# Side-chain replacements in a minibinder against a streptococcal DUF4825 protein

The binder covers a largely polar surface of a DUF4825 domain-containing protein from Streptococcus. This surface centres on an acid-rich helix and extends to the preceding loop and the target's C-terminal end. All structures and outcomes are computed, not measured: each change in binding reflects how a structure prediction rates that variant's interface.

Target sequence: MKHQFKRIILMIFPTTIFLFACQPAKNEMDSLEQYRTEYIGDNNNVVKIASLQDYPAGYTYDHIEIRSDEEPYELIIYLKVTEMPDSDYLDLEQNSNSIFDLIANLGKVTFINEETQKEIVSYNKE

Starting binder sequence: LEERIAELQRQIAEVEAELQRLRGERKAIVKQYLQQNGVTVLTLTDEQKAEILRIVADYLREIKPLQARQRALRAALRKAQAELAAQQAQQ

Folding the sequences together gives this model.
């Protein structure tokens, strides 16, 4: 017991520090609040919101296109597929929710594979 | 005012926890489907892709009301925080 007690105390101290360092997975998404805008036409903020998203592995932001000639106003986000996406390839719903929250008059988000020009998925705000 | 901010933060945390639970269930079901059929997301047939999209759509029906509530709660929180900041600036 004495040997295990001393060893447990020392290992707990370093392990606690290590576990504390592993918590901040979503801080980059919270930093997008500074780009919040009422209007899809706010090009600089809209580009920042789209480009700084934490996309699933295998997707990389390329560019956007804005469709605001009729409602619902649409943000088209072109993504490169740089590696084989894993089982999360349709998990862009969290990204779309972040974008709907940050761009108040946005009604639709469409993600397109930049290389093939085919739609990956689209979401309506409702 | 500070109590209202704390309550809004608690309700936002509850909505986020439920969203994470639903998203985790969706991810697990999709992963199980891929493993059971011996495919990856890049080797799906059109029929398999349609089945996955149906599963995803079923979860979206539950997720969307929570997202709408999350947006409303976050807007209320921003308003309450701005009111607190304005009160403190008047000192």
């Amino acid at each position: 017991m004495k040997h295990q007690f001393k060893r447990i105390i020392l290992m707990i101290f370093p392990t606690t520090i290590f576990l504390f360092a592993c918590q901040p997975a979503k801080n980059e998404m919270d930093s997008l609040e500074q780009y919040r805008t009422e209007y899809i036409g706010d090009n600089n903020n809209v580009v920042k919101i789209a480009s700084l998203q934490d996309y699933p592995a295998g997707y990389t932001y390329d560019h956007i296109e804005i469709r605001s000639d009729e409602e619902p106003y649409e943000l088209i986000i072109y993504l490169k597929v740089t590696e084989m996406p894993d089982s999360d390839y349709l998990d862009l719903e969290q990204n779309s929710n972040s974008i709907f929250d940050l761009i108040a008059n946005l009604g639709k988000v469409t993600f397109i594979n930049e290389e093939t020009q085919k739609e990956i998925v689209s979401y309506n705000k409702e | 005012l500070e109590e209202r901010i704390a309550e809004l933060q608690r309700q936002i945390a509850e909505v986020e926890a439920e969203l994470q639970r639903l998203r985790g269930e969706r991810k697990a079901i999709v992963k199980q489907y891929l493993q059971q059929n011996g495919v990856t997301v890049l080797t799906l047939t059109d029929e398999q892709k349609a089945e996955i999209l149906r599963i995803v759509a079923d979860y979206l029906r539950e997720i969307k009301p929570l997202q709408a509530r999350q947006r409303a709660l976050r807007a209320a929180l921003r308003k309450a925080q701005a009111e607190l900041a304005a009160q403190q600036a008047q000192q």

The 91-residue binder presents two helices joined by a loop. Helix 1 faces target Asp91, Glu93 and Gln94, the loop lies against target Pro85, Ser87 and Tyr89, and helix 2 runs past target Asn97, Asp101 and the C terminus. Each mutant is made from, and compared with, the current lead, initially the starting design.

## 1. p.Arg74Glu/p.Arg78Ala

The mutant p.Arg74Glu/p.Arg78Ala comes out far behind in the prediction. On binder helix 2, Arg74 grazes target Asp101, while Arg78 rests against the similarly charged target Arg36. The mutant cannot be placed reliably. Alanine should relieve the repulsion between the arginines, but glutamate may introduce another beside target Asp101.

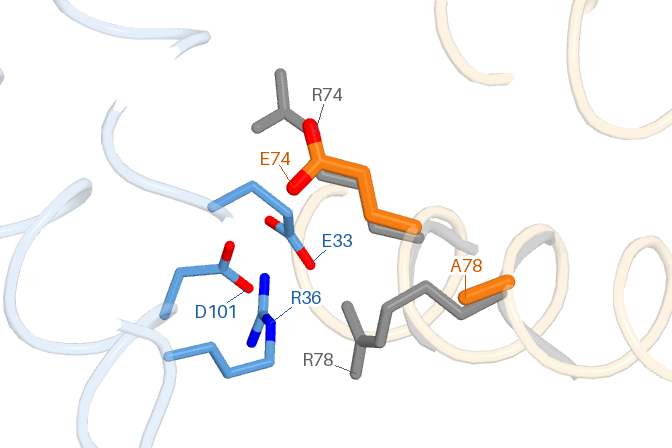
The p.Arg74Glu/p.Arg78Ala sites, with old side chains in gray, new ones in orange, and target Glu33, Arg36 and Asp101 in blue. Here and below, any dashes link polar atoms that lie close in one sampled model; the text counts only contacts that most of the models share.

## 2. p.Lys64His/p.Gln70Leu

The prediction puts p.Lys64His/p.Gln70Leu far behind the current lead. In binder helix 2, Lys64 hydrogen-bonds to the backbone of target Asn124 and lies against target Glu126, and Gln70 hydrogen-bonds to target Asn97. Neither new residue keeps a consistent contact, plausibly because histidine lacks the reach and leucine the polar group. The binder shifts, and its Arg71 parts from target Asp101 and Lys125.

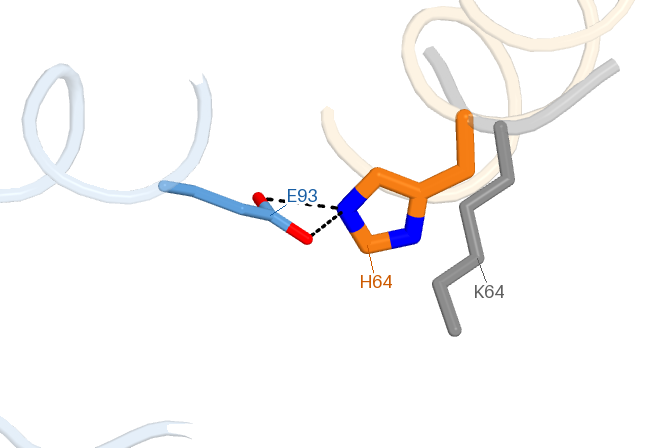
The p.Lys64His replacement, shown with target Glu93.

## 3. p.Val41Tyr/p.Arg71Asp

With p.Val41Tyr/p.Arg71Asp, predicted binding falls far behind. Binder loop residue Val41 sits against target Ser87 and Tyr89. Arg71, on binder helix 2, hydrogen-bonds to target Asn97 and contacts target Asp101 and Lys125. No dependable arrangement emerges for the mutant. Aspartate may repel target Asp101, and the bulky tyrosine may crowd the loop.

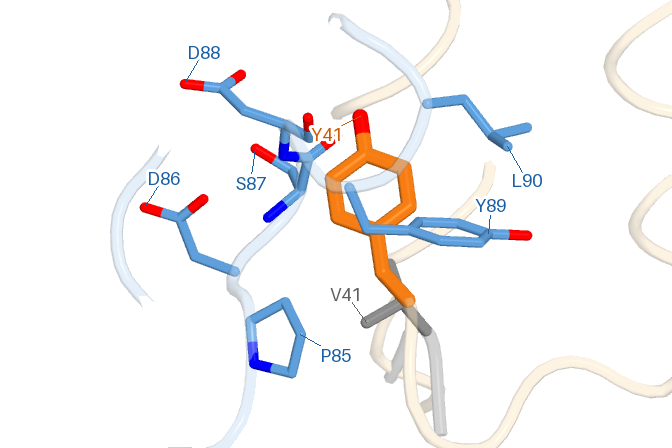
The p.Val41Tyr replacement beside target residues Pro85 through Leu90.

## 4. p.Val41Ile/p.Lys64Asn

The pair p.Val41Ile/p.Lys64Asn comes out behind in the prediction. The binder moves, and its Ile41 keeps the contact with target Tyr89 while trading target Ser87 for Asp86, to which its backbone hydrogen-bonds. Binder Asn64 only brushes target Asn124. The shorter side chain loses lysine's hydrogen bond, which may outweigh the gain in the loop.

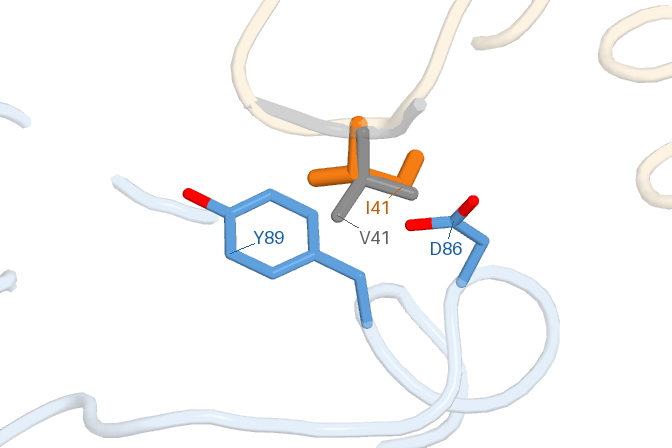
The p.Val41Ile replacement with target Asp86 and Tyr89.

## 5. p.Arg23Tyr/p.Arg71Asp

In the prediction, p.Arg23Tyr/p.Arg71Asp ends up far behind. Arg23, on binder helix 1, forms a salt bridge with target Glu93 and leans on target Gln94. Tyrosine cannot supply that charge, and binder Asp71 again brings an acid toward an acidic helix. Poorer charge matching is a likely cause, although the mutant's placement is too uncertain to show it.

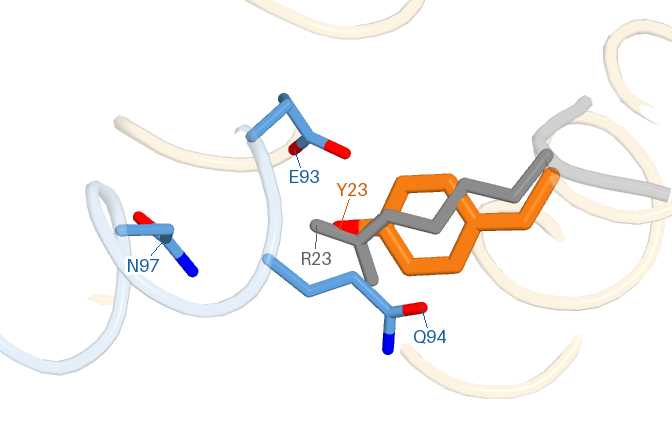
The p.Arg23Tyr replacement near target Glu93, Gln94 and Asn97.

## 6. p.Arg23Lys/p.Arg71Asn

The mutant p.Arg23Lys/p.Arg71Asn also lands far behind in the prediction, without a trustworthy binding geometry. Lysine keeps the charge that pairs with target Glu93, and asparagine could in principle hydrogen-bond to target Asn97. Arginine's length or its broad guanidinium group may therefore matter at one or both positions.

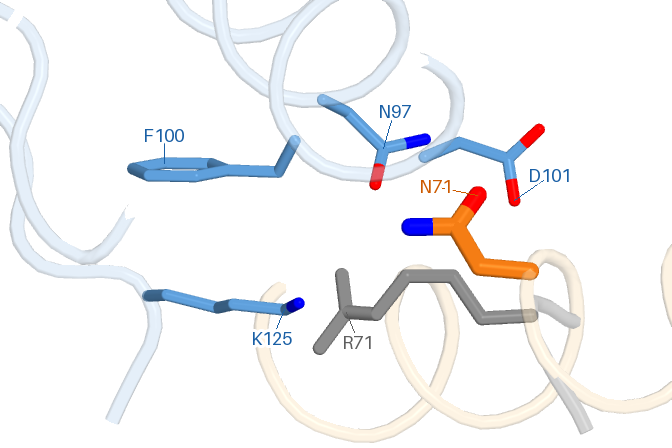
The p.Arg71Asn replacement among target Asn97, Phe100, Asp101 and Lys125.

## 7. p.Ile63Arg/p.Gln67Lys

Introducing p.Ile63Arg/p.Gln67Lys leaves the design far behind in the prediction. On binder helix 2, Ile63 lightly touches target Glu93, while Gln67 hydrogen-bonds to that glutamate and contacts target Asn97. The new contacts cannot be assigned with confidence. Despite the nearby acid, long cationic side chains a helical turn apart may crowd or repel each other.

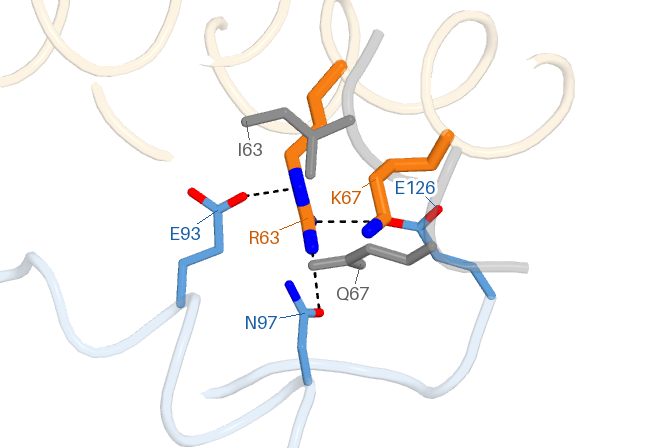
The p.Ile63Arg/p.Gln67Lys sites with target Glu93, Asn97 and Glu126.

## 8. p.Asn37His/p.Lys64Arg

The prediction places p.Asn37His/p.Lys64Arg behind the current lead. Position 37, on binder helix 1, has no persistent target contact before or after. Binder Arg64 preserves the hydrogen bond to the backbone of target Asn124 but no longer lies against target Glu126, suggesting that charge alone does not reproduce lysine's fit.

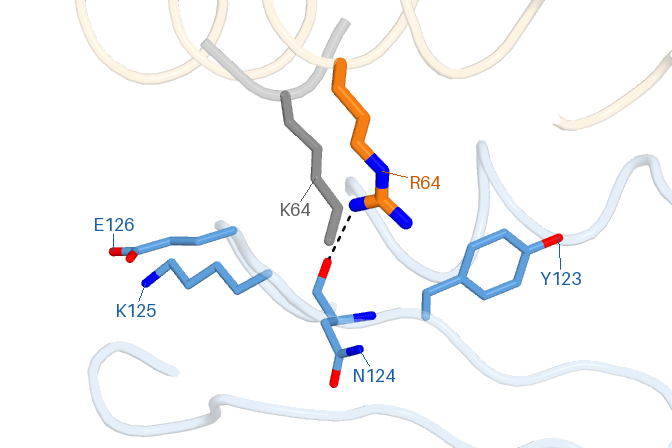
The p.Lys64Arg replacement beside target Tyr123, Asn124, Lys125 and Glu126.

## 9. p.Leu42Val/p.Gln67Asn

The mutant p.Leu42Val/p.Gln67Asn comes out ahead in the prediction. In the binder loop, Leu42 rests on target Pro85, whereas Val42 only skims target Val81 as the binder shifts. Binder Asn67 keeps glutamine's hydrogen bond to target Glu93 and adds one to target Asn97. The shorter amide may fit better between these residues, although its effect cannot be separated from the loop change. Both replacements are carried forward in the current lead.

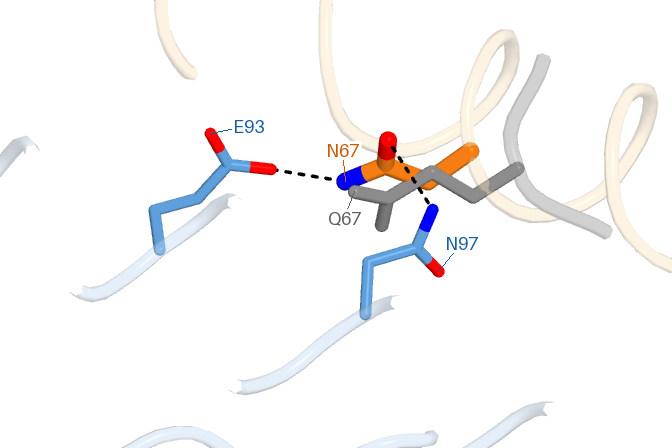
The p.Gln67Asn replacement with target Glu93 and Asn97.

## 10. p.Arg23His/p.Lys27Phe

Predicted binding for p.Arg23His/p.Lys27Phe drops far behind. On binder helix 1, Arg23 and Lys27 form salt bridges with target Glu93 and Asp91, respectively. The mutant has no well-defined placement, probably because neither a mostly neutral histidine nor a nonpolar phenylalanine can sustain such pairing.

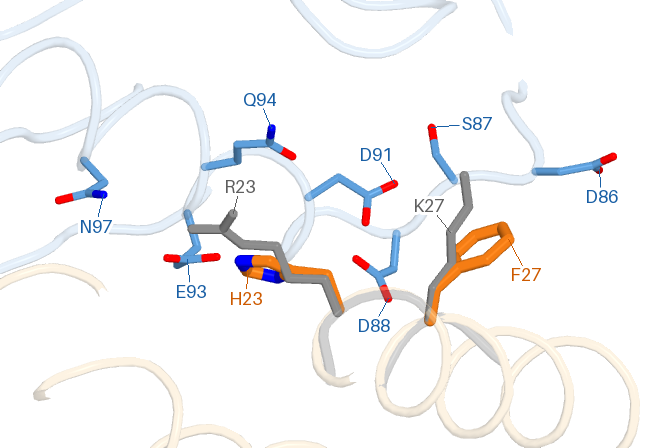
The p.Arg23His/p.Lys27Phe sites with target residues including Asp88, Asp91, Glu93 and Gln94.

## 11. p.Val30Arg/p.Asn67Ser

The combination p.Val30Arg/p.Asn67Ser comes out far behind in the prediction. On binder helix 1, Val30 simply abuts target Asp88, while Arg30 adds salt bridges to target Asp88 and Asp91 and a hydrogen bond to the backbone of target Ser87. However, binder Lys27 loses its bridge to target Asp91, binder Arg26 leaves target Leu90, and binder Ser67 lacks the hydrogen bond to target Asn97. The added arginine may compete with its neighbours for partners.

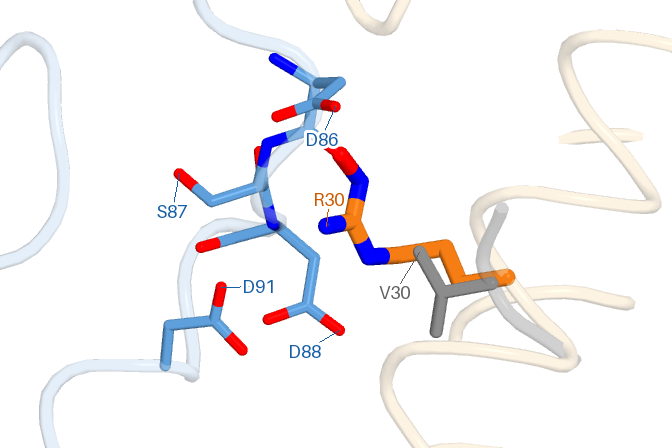
The p.Val30Arg replacement near target Asp86, Ser87, Asp88 and Asp91.

## 12. p.Lys27Glu/p.Ile63Gln

With p.Lys27Glu/p.Ile63Gln, the design finishes far behind in the prediction. Binder Glu27 puts a negative charge near target Asp88 and Asp91 in place of a salt bridge, a likely penalty. Binder Gln63 gains a hydrogen bond to target Glu93, but binder Arg26 and Lys64 lose their bridges to target Glu93 and Glu126.

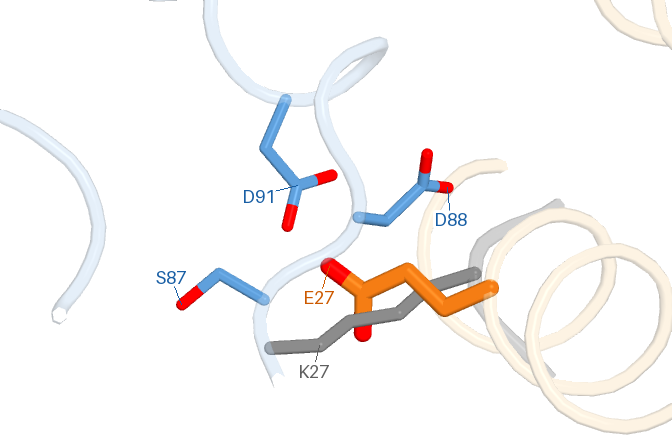
The p.Lys27Glu replacement beside target Ser87, Asp88 and Asp91.

## 13. p.Arg23Asn/p.Arg74Asn

The prediction has p.Arg23Asn/p.Arg74Asn behind the current lead. Binder Asn23 gives up the salt bridge to target Glu93 and scarcely reaches target Gln94, while binder position 74 stays in marginal contact with target Asp101. Binder Arg26 swaps target Glu93 for Asp88, and binder Lys64 loses its bridge to target Glu126. Reduced charge pairing around target Glu93 may explain the decline.

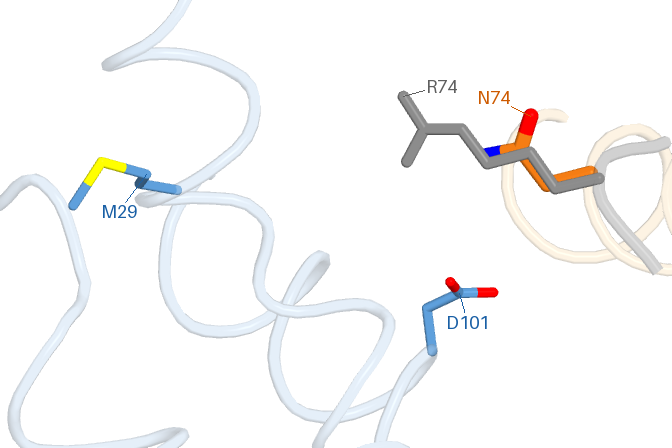
The p.Arg74Asn replacement with target Met29 and Asp101.

## 14. p.Arg26His/p.Lys64Tyr

The mutant p.Arg26His/p.Lys64Tyr falls behind in the prediction. Arg26, on binder helix 1, bridges target Asp91 and Glu93 and hydrogen-bonds to the backbone of target Leu90, while binder Lys64 pairs with target Glu126. The mutant docks differently, with His26 just reaching target Ala57 and Tyr64 grazing target Leu90. One or both of the original cations probably help orient the binder.

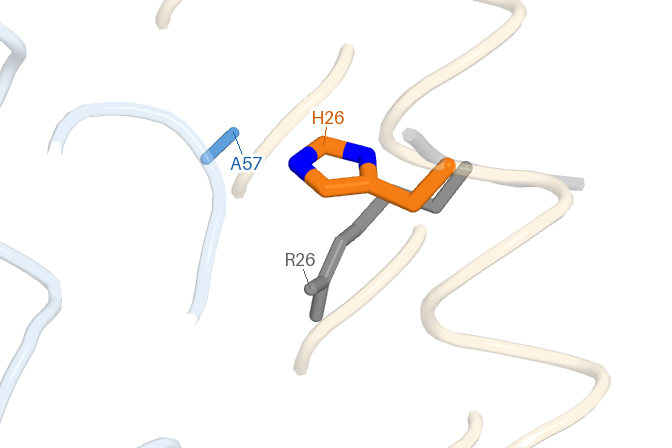
The p.Arg26His replacement, shown with target Ala57.

## 15. p.Leu44Pro/p.Ile52Gln

For p.Leu44Pro/p.Ile52Gln, modelled binding comes out far behind. Binder loop position 44 still rests on target Tyr89, and position 52 on helix 2 still touches it faintly, so the local contacts explain little. The binder shifts, however, and its Arg26 and Lys64 lose polar links to target Leu90, Glu93 and Glu126. Proline may distort the loop, or glutamine may disturb the binder's own packing.

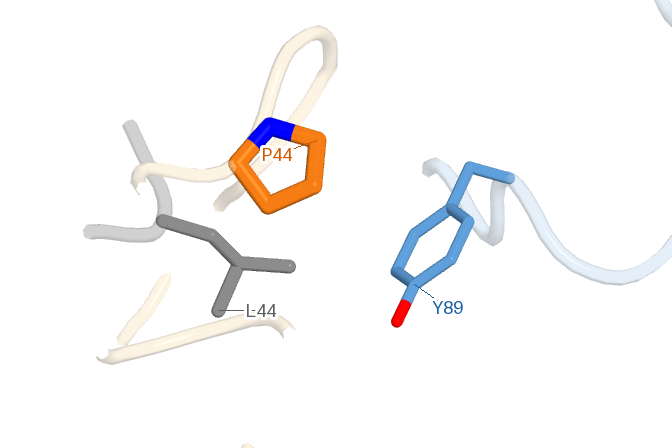
The p.Leu44Pro replacement beside target Tyr89.

## 16. p.Arg26Leu/p.Asn67Gln

The pair p.Arg26Leu/p.Asn67Gln ends far behind in the prediction, with no reliable docking arrangement. Leucine cannot reproduce the salt bridges from binder Arg26 to target Asp91 and Glu93. Glutamine at binder position 67 supports a defined interface in the starting design, so losing the arginine is the likelier cause.

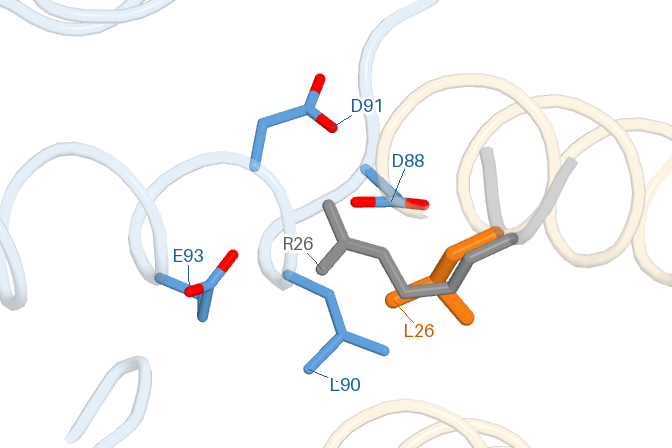
The p.Arg26Leu replacement among target Asp88, Leu90, Asp91 and Glu93.

## 17. p.Val42Leu/p.Arg54Glu

The prediction puts p.Val42Leu/p.Arg54Glu ahead, and this mutant becomes the current lead. Where binder Val42 hardly meets target Val81, the restored leucine settles against target Val81 and Glu83. The binder shifts, gaining hydrogen bonds from its Thr40 to target Glu83 and from its Lys27 to the backbone of target Asp86. Position 54, on binder helix 2, makes no lasting target contact in either form, although its charge reversal could contribute indirectly.

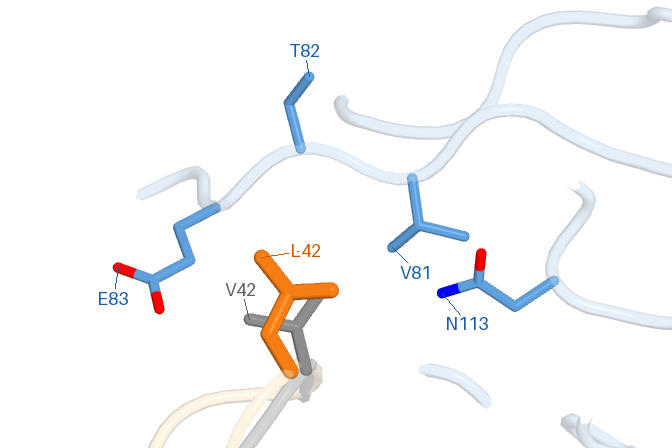
The p.Val42Leu replacement with target Val81, Thr82, Glu83 and Asn113.

## 18. p.Gln20Arg/p.Arg71Pro

The mutant p.Gln20Arg/p.Arg71Pro comes out far behind in the prediction. Gln20, on binder helix 1, hydrogen-bonds to the backbone of target Ala21, whereas Arg20 finds no stable partner. Binder Pro71 still contacts target Asp101 but loses target Asn97, Phe100 and Lys125, and it may kink helix 2. The binder shifts, and its Arg78 gains a salt bridge to target Glu33, but the hydrogen bonds to target Glu83 and Asp86 disappear.

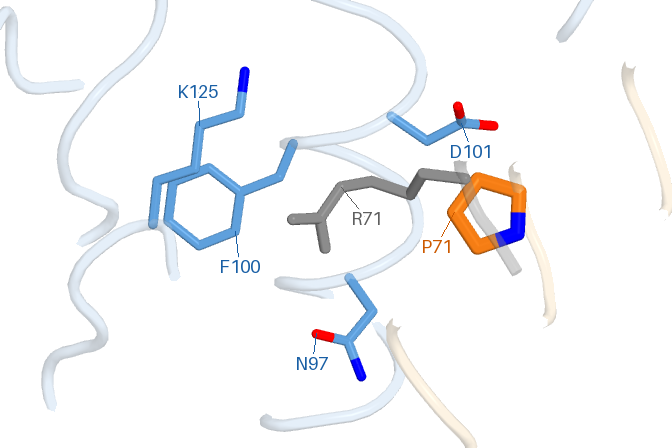
The p.Arg71Pro replacement near target Asn97, Phe100, Asp101 and Lys125.

## The final design and what the target favors

The best design overall is mutant 17: LEERIAELQRQIAEVEAELQRLRGERKAIVKQYLQQNGVTVLTLTDEQKAEILEIVADYLREIKPLNARQRALRAALRKAQAELAAQQAQQ

It comes out far ahead of the starting design in the prediction, with a confidently modelled interface. Because binder position 42 returns to leucine, the net change is p.Arg54Glu/p.Gln67Asn.

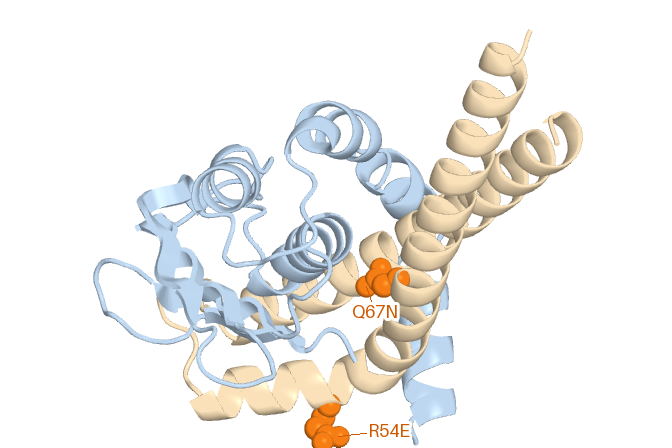
The final complex, with the target in pale blue, the binder in pale orange and the p.Arg54Glu/p.Gln67Asn side chains as orange spheres.

Every mutant carries paired replacements, so preferences at single positions are inferences. On binder helix 1, the predictions favor long cationic side chains, Arg23, Arg26 and Lys27, opposite target Asp91 and Glu93. On helix 2, they favor the short amide Asn67 between target Glu93 and Asn97, the hydrogen-bonding Gln70 and Arg71 at target Asn97, and Lys64 reaching the target's C-terminal backbone. In the binder loop, they favor aliphatic Val41, Leu42 and Leu44 along the target stretch from Val81 to Tyr89. Binder Glu54 accompanies these without a direct contact.

The predictions disfavor acids at binder positions 27, 71 and 74, proline at 44 or 71, and neutral replacements for the salt-bridging residues of helix 1. Positive charge alone does not appear sufficient, since mutants that exchange lysine and arginine at 23 or 64, or add cations at 20, 30, 63 or 67, all come out behind. The favored binder places each charge and hydrogen-bonding group within reach of a target partner without displacing its neighbours.